Biochemist: This site on a YabP/YqfC family sporulation protein from Bacillota poses a mixed chemical problem. Its strands expose greasy side chains next to backbone groups that need hydrogen bonds, with charged residues around the rim. The binder is an antibody Fv, numbered sequentially along each chain.

The target sequence is: MESLVSALELPQDLCLGAAVITALGCRELTIENHKGILEYGPECIRVLSGMCRIKITGCDLVISYFNREAMKIEGRIREIIYE

The starting design is: VH: QVQLVQSGAEVKKPGASVKVSCKASGYFNKYYAINWMRQAPGQGLEWMGWILYKNRETTYADKFQGRVTFTLDTSISTAYMELSRLRSDDTAVYYCARSFRSGGVWSDMKWGQGTLVTVSS VL: DVVMTQSPLSLPVTLGQPASISCRSSQSLLDSDGDSRLHWYLQKPGQSPQLLIYLASYPYWGVPDRFSGSGSGTDFTLKISRVEAEDVGVYYCMQDFQDSLTFGQGTKLEIK

Modelled complex:
């Protein structure tokens, strides 16, 4: 049966553009496939990600690495909120 | 939230130079780019160029090549724009704006309050 | 250089009525992610420009839903569904594709 083909009919465009968030404890966050930065400050960073906006709150937040493929946020991370 | 605070208004004579400062309060980030724009009275916005924090690389708009210099002092989080051989048509409000620049990724620009430079005899 | 052309340059509007501003670029602003690098700013009197719409169609944080952007590539439109008194000011389109920024000439919106 073609159930595998049916499963592969997922919207490929959305999957290819999806952001991937990796948290290492509460100190480090990596966001892959982001679309840029909306807001940057030590207590709040807002990041574009496909169809949503990601709000990161905490203390001493800094973007320590940033390019088209990924960004890394370091600091004391308290919340990750999809807006 | 990063705030950009620019130096105060200046009055200059034709032929002089002006140096406008732009201090970014809050966190330094090596991926910042500082853009410079100006707006003559009653007219639209003109981009003058940018300077990258990472390597001090500058890009100047063609109109300003040879007359403008951008510099940074990262120890005090301050960018400078110096415009030489001033003419009366350089009278404008000069703005700095911070963006992030790496790999063509979009970021919002945060604008300073503007600095009025008046060039008159 | 990328040239940005806005139309109209002056836009008197009756309060509560819709408004539309056009922006055309001399070359495509479409980036490799499929986004158009075209943004709309409002400059109210005595203020620095403030972002309204980024990447052609996304409203910035806190922008009222009566503002919308559309278009792709070279032709872009900003619409205000019902103009309010607080919308008065000069509207600029701006491109930041590649290694330069260019503003349109500005559209001055006034209440009739």
């Amino acid at each position: 049966m073609e159930s595998l083909v049916s499963a592969l009919e997922l919207p490929q465009d959305l999957c290819l553009g999806a952001a991937v968030i990796t948290a290492l404890g509460c100190r480090e966050l990596t966001i892959e496939n982001h679309k840029g930065i909306l807001e940057y400050g030590p207590e709040c960073i807002r990041v574009l990600s496909g169809m949503c906006r990601i709000k990161i709150t905490g203390c001493d937040l800094v973007i320590s690495y940033f390019n088209r493929e990924a960004m890394k946020i370091e600091g004391r991370i308290r919340e990750i909120i999809y807006e | 939230q990063v705030q950009l605070v620019q130096s105060g208004a200046e009055v200059k004579k034709p032929g002089a130079s002006v140096k406008v400062s732009c201090k970014a309060s809050g966190y330094f980030n090596k991926y910042y780019a500082i853009n410079w724009m100006r707006q003559a009275p009653g007219q639209g916005l003109e981009w003058m160029g940018w300077i990258l924090y990472k390597n001090r690389e500058t890009t100047y708009a063609d109109k300003f090549q040879g007359r403008v210099t951008f510099t940074l002092d990262t120890s005090i989080s301050t960018a400078y724009m110096e415009l030489s051989r001033l003419r009366s048509d350089d009278t404008a409000v000069y703005y700095c704006a911070r963006s992030f620049r790496s790999g063509g990724v979009w970021s919002d620009m945060k604008w300073g309050q503007g600095t009025l430079v008046t060039v008159s005899s | 250089d990328v040239v940005m052309t806005q139309s109209p340059l002056s836009l008197p509007v009756t309060l509560g009525q819709p408004a539309s501003i056009s922006c055309r670029s001399s070359q495509s602003l479409l980036d490799s992610d499929g986004d158009s690098r075209l943004h709309w700013y409002l400059q109210k009197p005595g203020q620095s420009p403030q972002l309204l719409i980024y990447l052609a169609s996304y409203p910035y944080w806190g922008v009222p839903d009566r503002f919308s952007g559309s278009g792709s590539g070279t032709d872009f439109t900003l619409k205000i569904s019902r103009v309010e008194a607080e919308d008065v000011g000069v509207y600029y389109c701006m491109q930041d594709f590649q290694d330069s920024l260019t503003f349109g000439q500005g559209t001055k919106l006034e209440i009739k």

Structural biologist: All the structures and binding effects here are computed, not measured. At the start, VH CDR-H3 pairs its backbone with target Ile37 and covers target Leu38, Tyr40 and Phe66. CDR-H1 lies alongside, while VL reaches target Lys35, Leu48 and Arg68.

Biochemist: Should VH N29S/F100R/S102T be avoided?

Structural biologist: Yes, predicted binding drops sharply. VH Asn29 in CDR-H1 normally hydrogen-bonds to target Tyr40 and Ile63. In CDR-H3, Phe100 rests on target Ile37, Tyr40 and Phe66, and Ser102 bonds to that phenylalanine's backbone. Arginine may put charge into a greasy patch, but the variant has no reliable pose to confirm it.

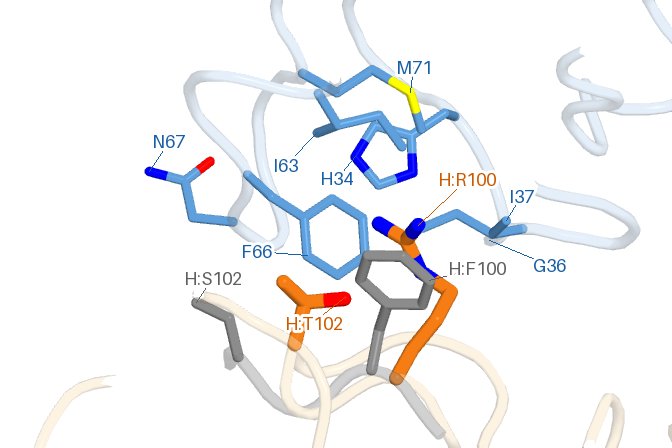
VH F100R/S102T is overlaid on the earlier pose near target Ile37 and Phe66, with old side chains gray, new ones orange and target residues blue. In every panel, a dashed line is a polar contact in that particular model; the description keeps to bonds found in a majority of the models.

Biochemist: With VH Y31V/G104D/V105E, would the binder hold on more firmly?

Structural biologist: No, far less firmly, by prediction. VH Tyr31 lies against target Tyr65 and Phe66, VH Val105 meets target His34, Phe66 and Arg68, and VH Gly104 grazes that arginine. Acids might seem suited to Arg68, but lost nonpolar packing may outweigh any attraction. The new contacts are uncertain.

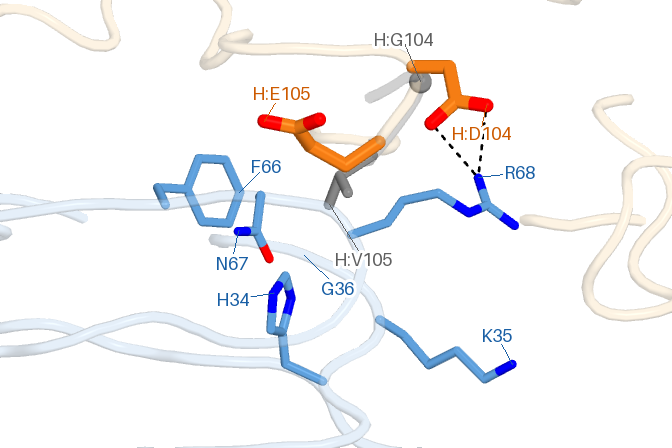
VH G104D/V105E is shown near target His34, Phe66 and Arg68.

Biochemist: I'm deciding whether to order VL D35L. Does it bind better or worse?

Structural biologist: Neither; it's predicted to be about the same, so the starting design stays. This CDR-L1 position trades a salt bridge with target Lys35 for packing against it. Lysine has a hydrocarbon stem and a charged tip, which may let it accept either partner.

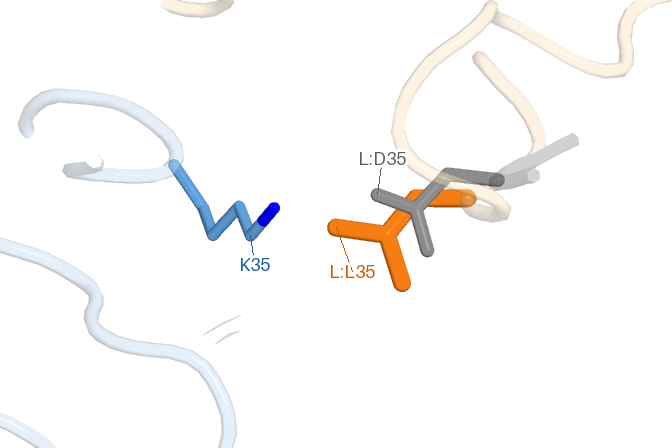
VL D35L is shown beside target Lys35.

Biochemist: What verdict would you give VH D108S?

Structural biologist: Favourable; modelled binding goes up, making this the best design so far. The CDR-H3 serine keeps the backbone pairing with target Ile37 and the contact with target Leu38, and adds a hydrogen bond to Leu38's backbone. A neutral hydroxyl probably suits this strand edge better than a carboxylate, although VH Asn29 loses contact with target Tyr40.

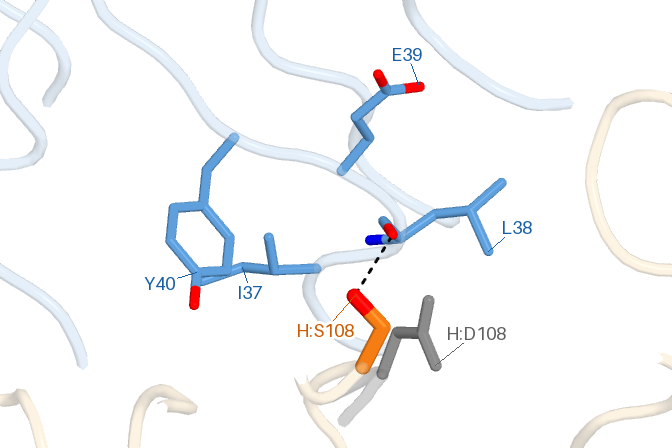
VH D108S is shown along target Ile37, Leu38, Glu39 and Tyr40.

Biochemist: Should VH Y31N/W106T/S108P go into affinity maturation?

Structural biologist: No; it severely undermines predicted binding. VH Trp106, like Ser108, pairs with the backbone of target Ile37, and it covers target Leu38 and Leu48. Proline has no amide hydrogen to donate, and the other swaps remove aromatic rings. Any could contribute, and no dependable complex emerges.

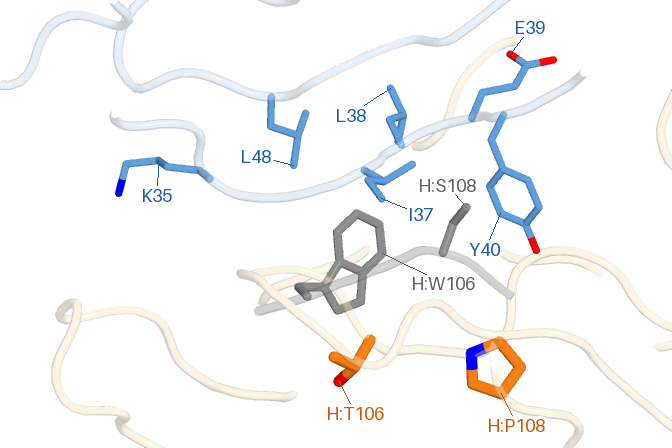
VH W106T/S108P is overlaid on the earlier pose near target Ile37, Leu38 and Leu48.

Biochemist: Estimate whether VH N29D/Y31F/W106N improves, impairs or maintains binding.

Structural biologist: It's predicted to impair it greatly, leaving the placement unclear. Aspartate may fail to replace VH Asn29's bond to the target Ile63 backbone, and asparagine lacks VH Trp106's broad surface. VH Y31F keeps its ring, but can't be judged separately.

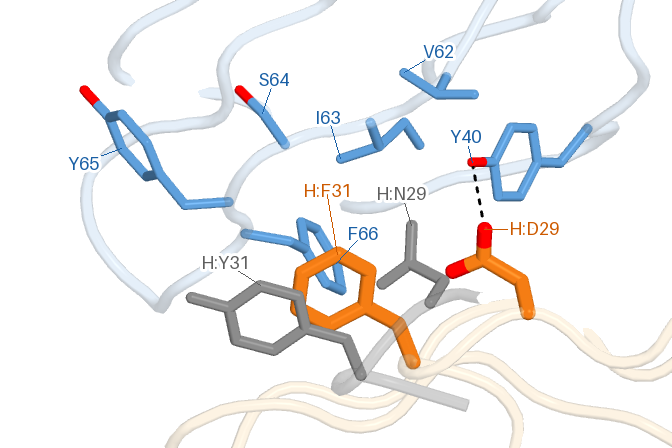
VH N29D/Y31F is shown near target Tyr40, Ile63, Tyr65 and Phe66.

Biochemist: Should VH F100R/V105Y with VL Y54Q be avoided?

Structural biologist: Yes, computed binding falls steeply. Charge again replaces the VH Phe100 ring, tyrosine may crowd VH Val105's place against target Phe66, and VL framework Tyr54 gives up the ring covering target Leu38 and Leu48. Without a trustworthy pose, these remain possible causes.

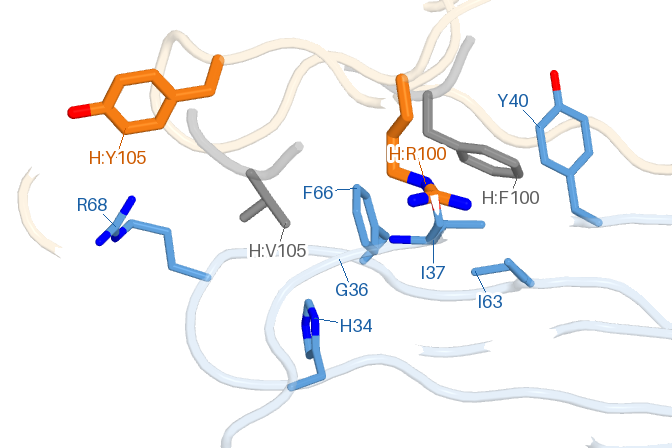
VH F100R/V105Y is overlaid on the earlier pose near target His34, Ile37 and Phe66.

Biochemist: Would VH Y31E/K110E with VL Y60V grip more firmly?

Structural biologist: No, the expected grip is much weaker. Beforehand, VH Tyr31 touches target Tyr65 and Phe66, VH Lys110 leans on target Tyr40, and VL Tyr60 in CDR-L2 covers target Leu38. Carboxylates probably suit those aromatic faces poorly, and valine has less reach, though the resulting geometry is unresolved.

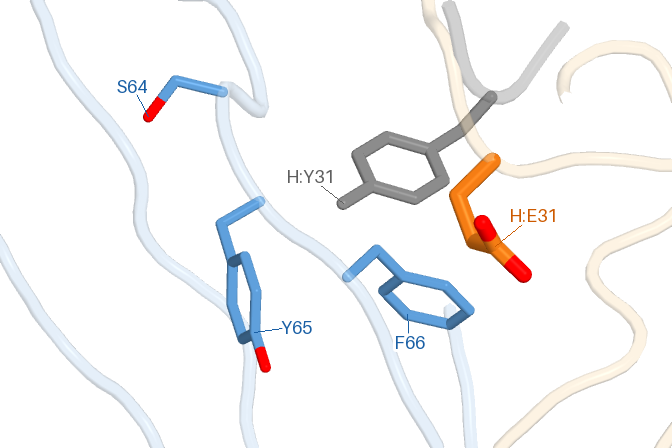
VH Y31E is shown near target Ser64, Tyr65 and Phe66.

Biochemist: If I order VH S99P/F100L/V105P, should I expect better or worse binding?

Structural biologist: Far worse, by prediction, with no convincing docked arrangement. VH Ser99 only brushes target Tyr40, but prolines there and at VH 105 could distort CDR-H3. Leucine stays greasy, yet may not match VH Phe100's spread across target Ile37, Tyr40, Ile63 and Phe66.

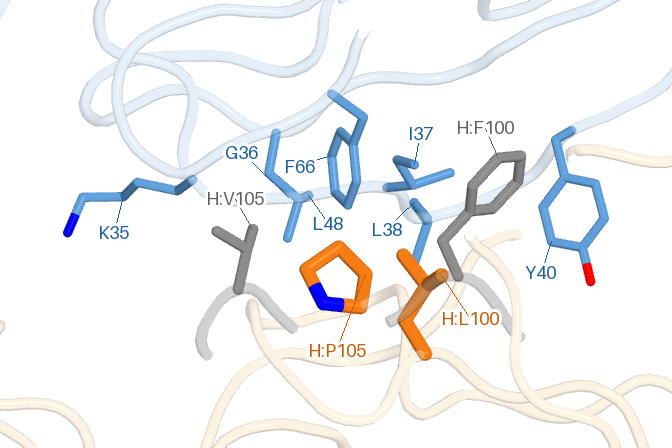
VH F100L/V105P is overlaid on the earlier pose near target Ile37, Tyr40 and Phe66.

Biochemist: What's your verdict on VH Y31M/S102V/S107F?

Structural biologist: Very unfavourable; predicted binding plunges. Methionine removes the ring beside target Tyr65, valine removes the hydroxyl near the target Phe66 backbone, and phenylalanine adds bulk where VH Ser107 skims target Ile37. The structure is too uncertain to say which matters.

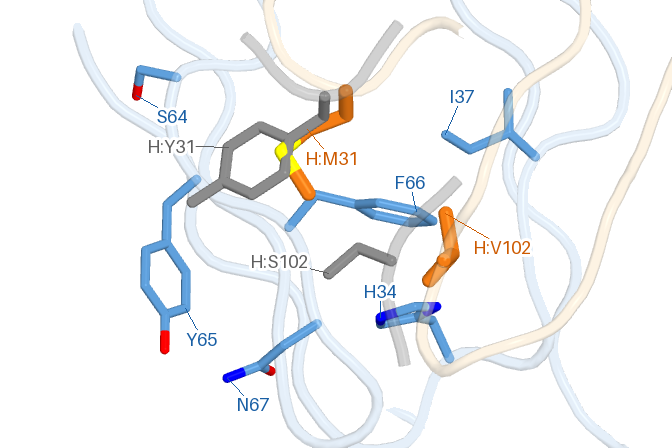
VH Y31M/S102V is overlaid on the earlier pose near target Tyr65, Phe66 and Asn67.

Biochemist: Does VH F100L/S102D/W106T belong in a maturation round?

Structural biologist: No; modelled binding suffers badly, and the binder has no clear placement. Both large CDR-H3 rings on the hydrophobic strands shrink, while an acid replaces the serine bonded to target Phe66. Packing and hydrogen bonding probably suffer together.

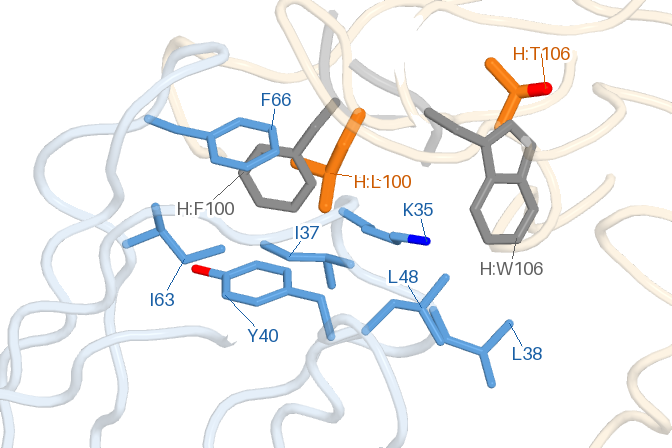
VH F100L/W106T is shown near target Ile37, Leu38, Leu48 and Phe66.

Biochemist: Would you estimate that VL R37Y improves, impairs or maintains binding?

Structural biologist: It's predicted to maintain it, so the VH D108S variant remains the best design so far. Neither side chain at this CDR-L1 position touches the target steadily. VH Gly103 loses its hydrogen bond to target Arg68, apparently at little cost.

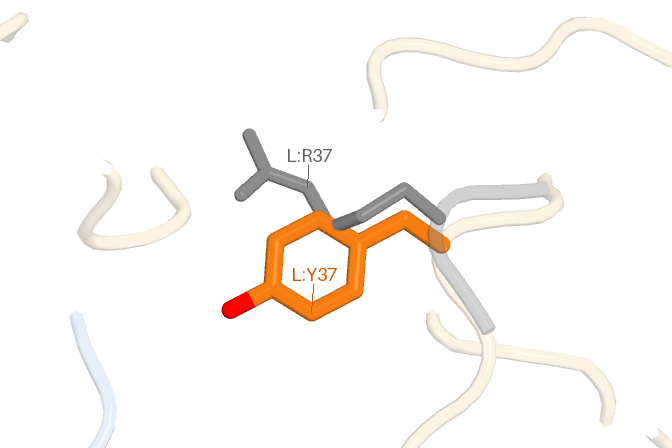
VL R37Y is shown with no target residue close enough to draw.

Biochemist: Should VH Y27V/S107D with VL Y54M be avoided?

Structural biologist: No, it boosts predicted binding, and all three swaps carry forward. VH Val27 in CDR-H1 gives up tyrosine's contacts with target Val62 and Ile63, while VH Asn29 regains target Tyr40. VH Asp107 settles against target Ile37, and VL Met54 still covers target Leu38 and Leu48. CDR-H1 may sit better, but no swap earns the credit alone.

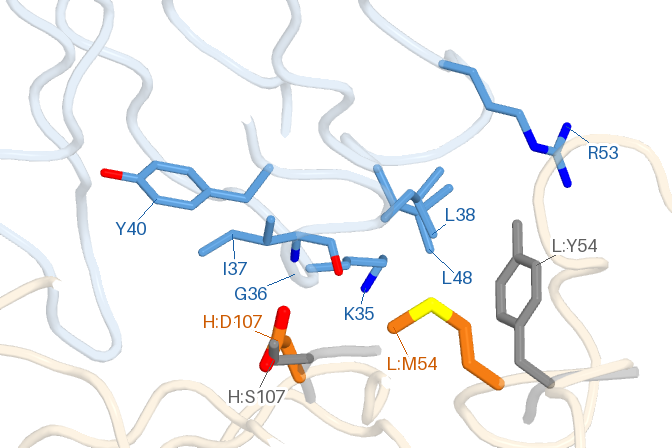
VL Y54M and VH S107D are shown near target Ile37, Leu38 and Leu48.

Biochemist: With VH D107L, would the binder hold more firmly?

Structural biologist: No, less firmly in the prediction, so Asp107 stays. Leucine leaves target Ile37 for target Lys35, Gly36 and Leu48, and a VH Ser108 hydrogen bond shifts from target Ile37 to Leu38. The larger, greasy side chain may nudge the loop out of its preferred fit.

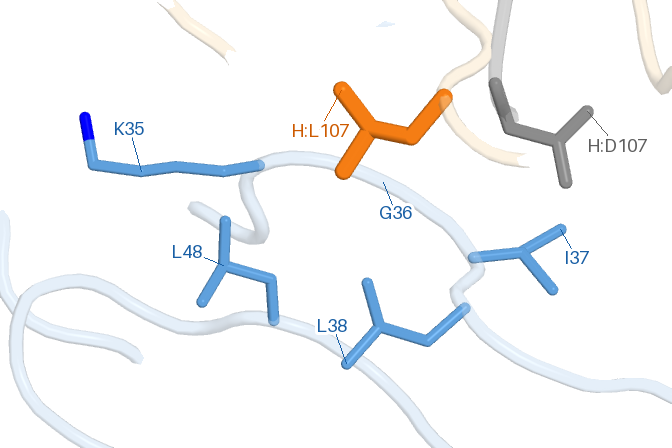
VH D107L is shown near target Lys35, Gly36, Ile37 and Leu48.

Biochemist: I'm considering ordering VH D107S with VL R37Y/M54Y. Better or worse?

Structural biologist: Better; computed binding improves, giving a new best design so far. Restored VH Ser107 only grazes target Ile37, restored VL Tyr54 covers the same leucines as methionine, and VL Tyr37 makes no lasting contact. The benefit may be indirect, since VH Trp106 regains target Leu38 and Leu48, and VH Val105 regains target His34.

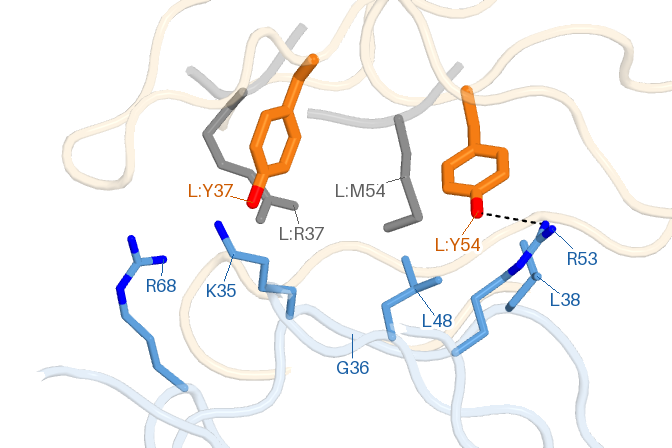
VL R37Y/M54Y is shown with target Lys35, Leu38, Leu48 and Arg53.

Biochemist: And your verdict on VH W106N?

Structural biologist: Unfavourable; predicted binding goes down, so tryptophan stays. Asparagine loses both the packing against target Leu38 and Leu48 and the backbone pairing with target Ile37. This isolated swap suggests that the ring helps hold its own backbone against the strand.

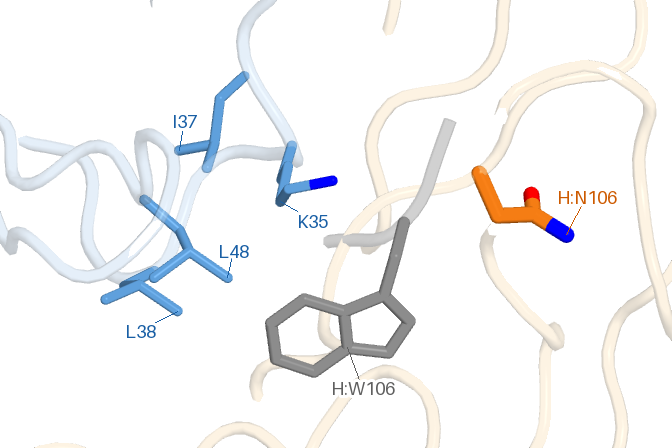
VH W106N is shown near target Ile37, Leu38 and Leu48.

Biochemist: Which design is best overall?

Structural biologist: The one that differs from the start by VH Y27V/D108S and VL R37Y. Its predicted binding is far better than the start's, and its interface is modelled with confidence.

Its sequence is: VH: QVQLVQSGAEVKKPGASVKVSCKASGVFNKYYAINWMRQAPGQGLEWMGWILYKNRETTYADKFQGRVTFTLDTSISTAYMELSRLRSDDTAVYYCARSFRSGGVWSSMKWGQGTLVTVSS VL: DVVMTQSPLSLPVTLGQPASISCRSSQSLLDSDGDSYLHWYLQKPGQSPQLLIYLASYPYWGVPDRFSGSGSGTDFTLKISRVEAEDVGVYYCMQDFQDSLTFGQGTKLEIK

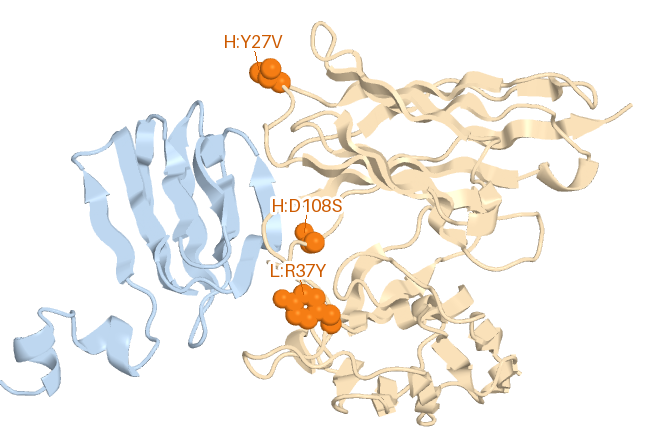
The whole complex shows the target in pale blue and the binder in pale orange, with side chains that differ from the start as orange spheres.

Biochemist: So what does this target want from a binder?

Structural biologist: The predictions favour a CDR-H3 paired with the target Ile37 backbone, with tryptophan at VH 106 over the target's leucines, serine rather than aspartate at VH 108, and a small polar residue rather than leucine at VH 107. Single swaps support those preferences.

Grouped swaps suggest, less directly, keeping aromatics at VH 31 and 100, a hydroxyl at VH 102 and compact valine at VH 105, all around target Phe66. VL Tyr54 and Tyr60 cover target Leu38, though methionine also fits VL 54. CDR-L1 acids meet target Lys35 and Arg68, but VL 35 tolerates leucine. The predictions argue against combinations that strip the central rings, put charge on the hydrophobic patch or bring proline into CDR-H3.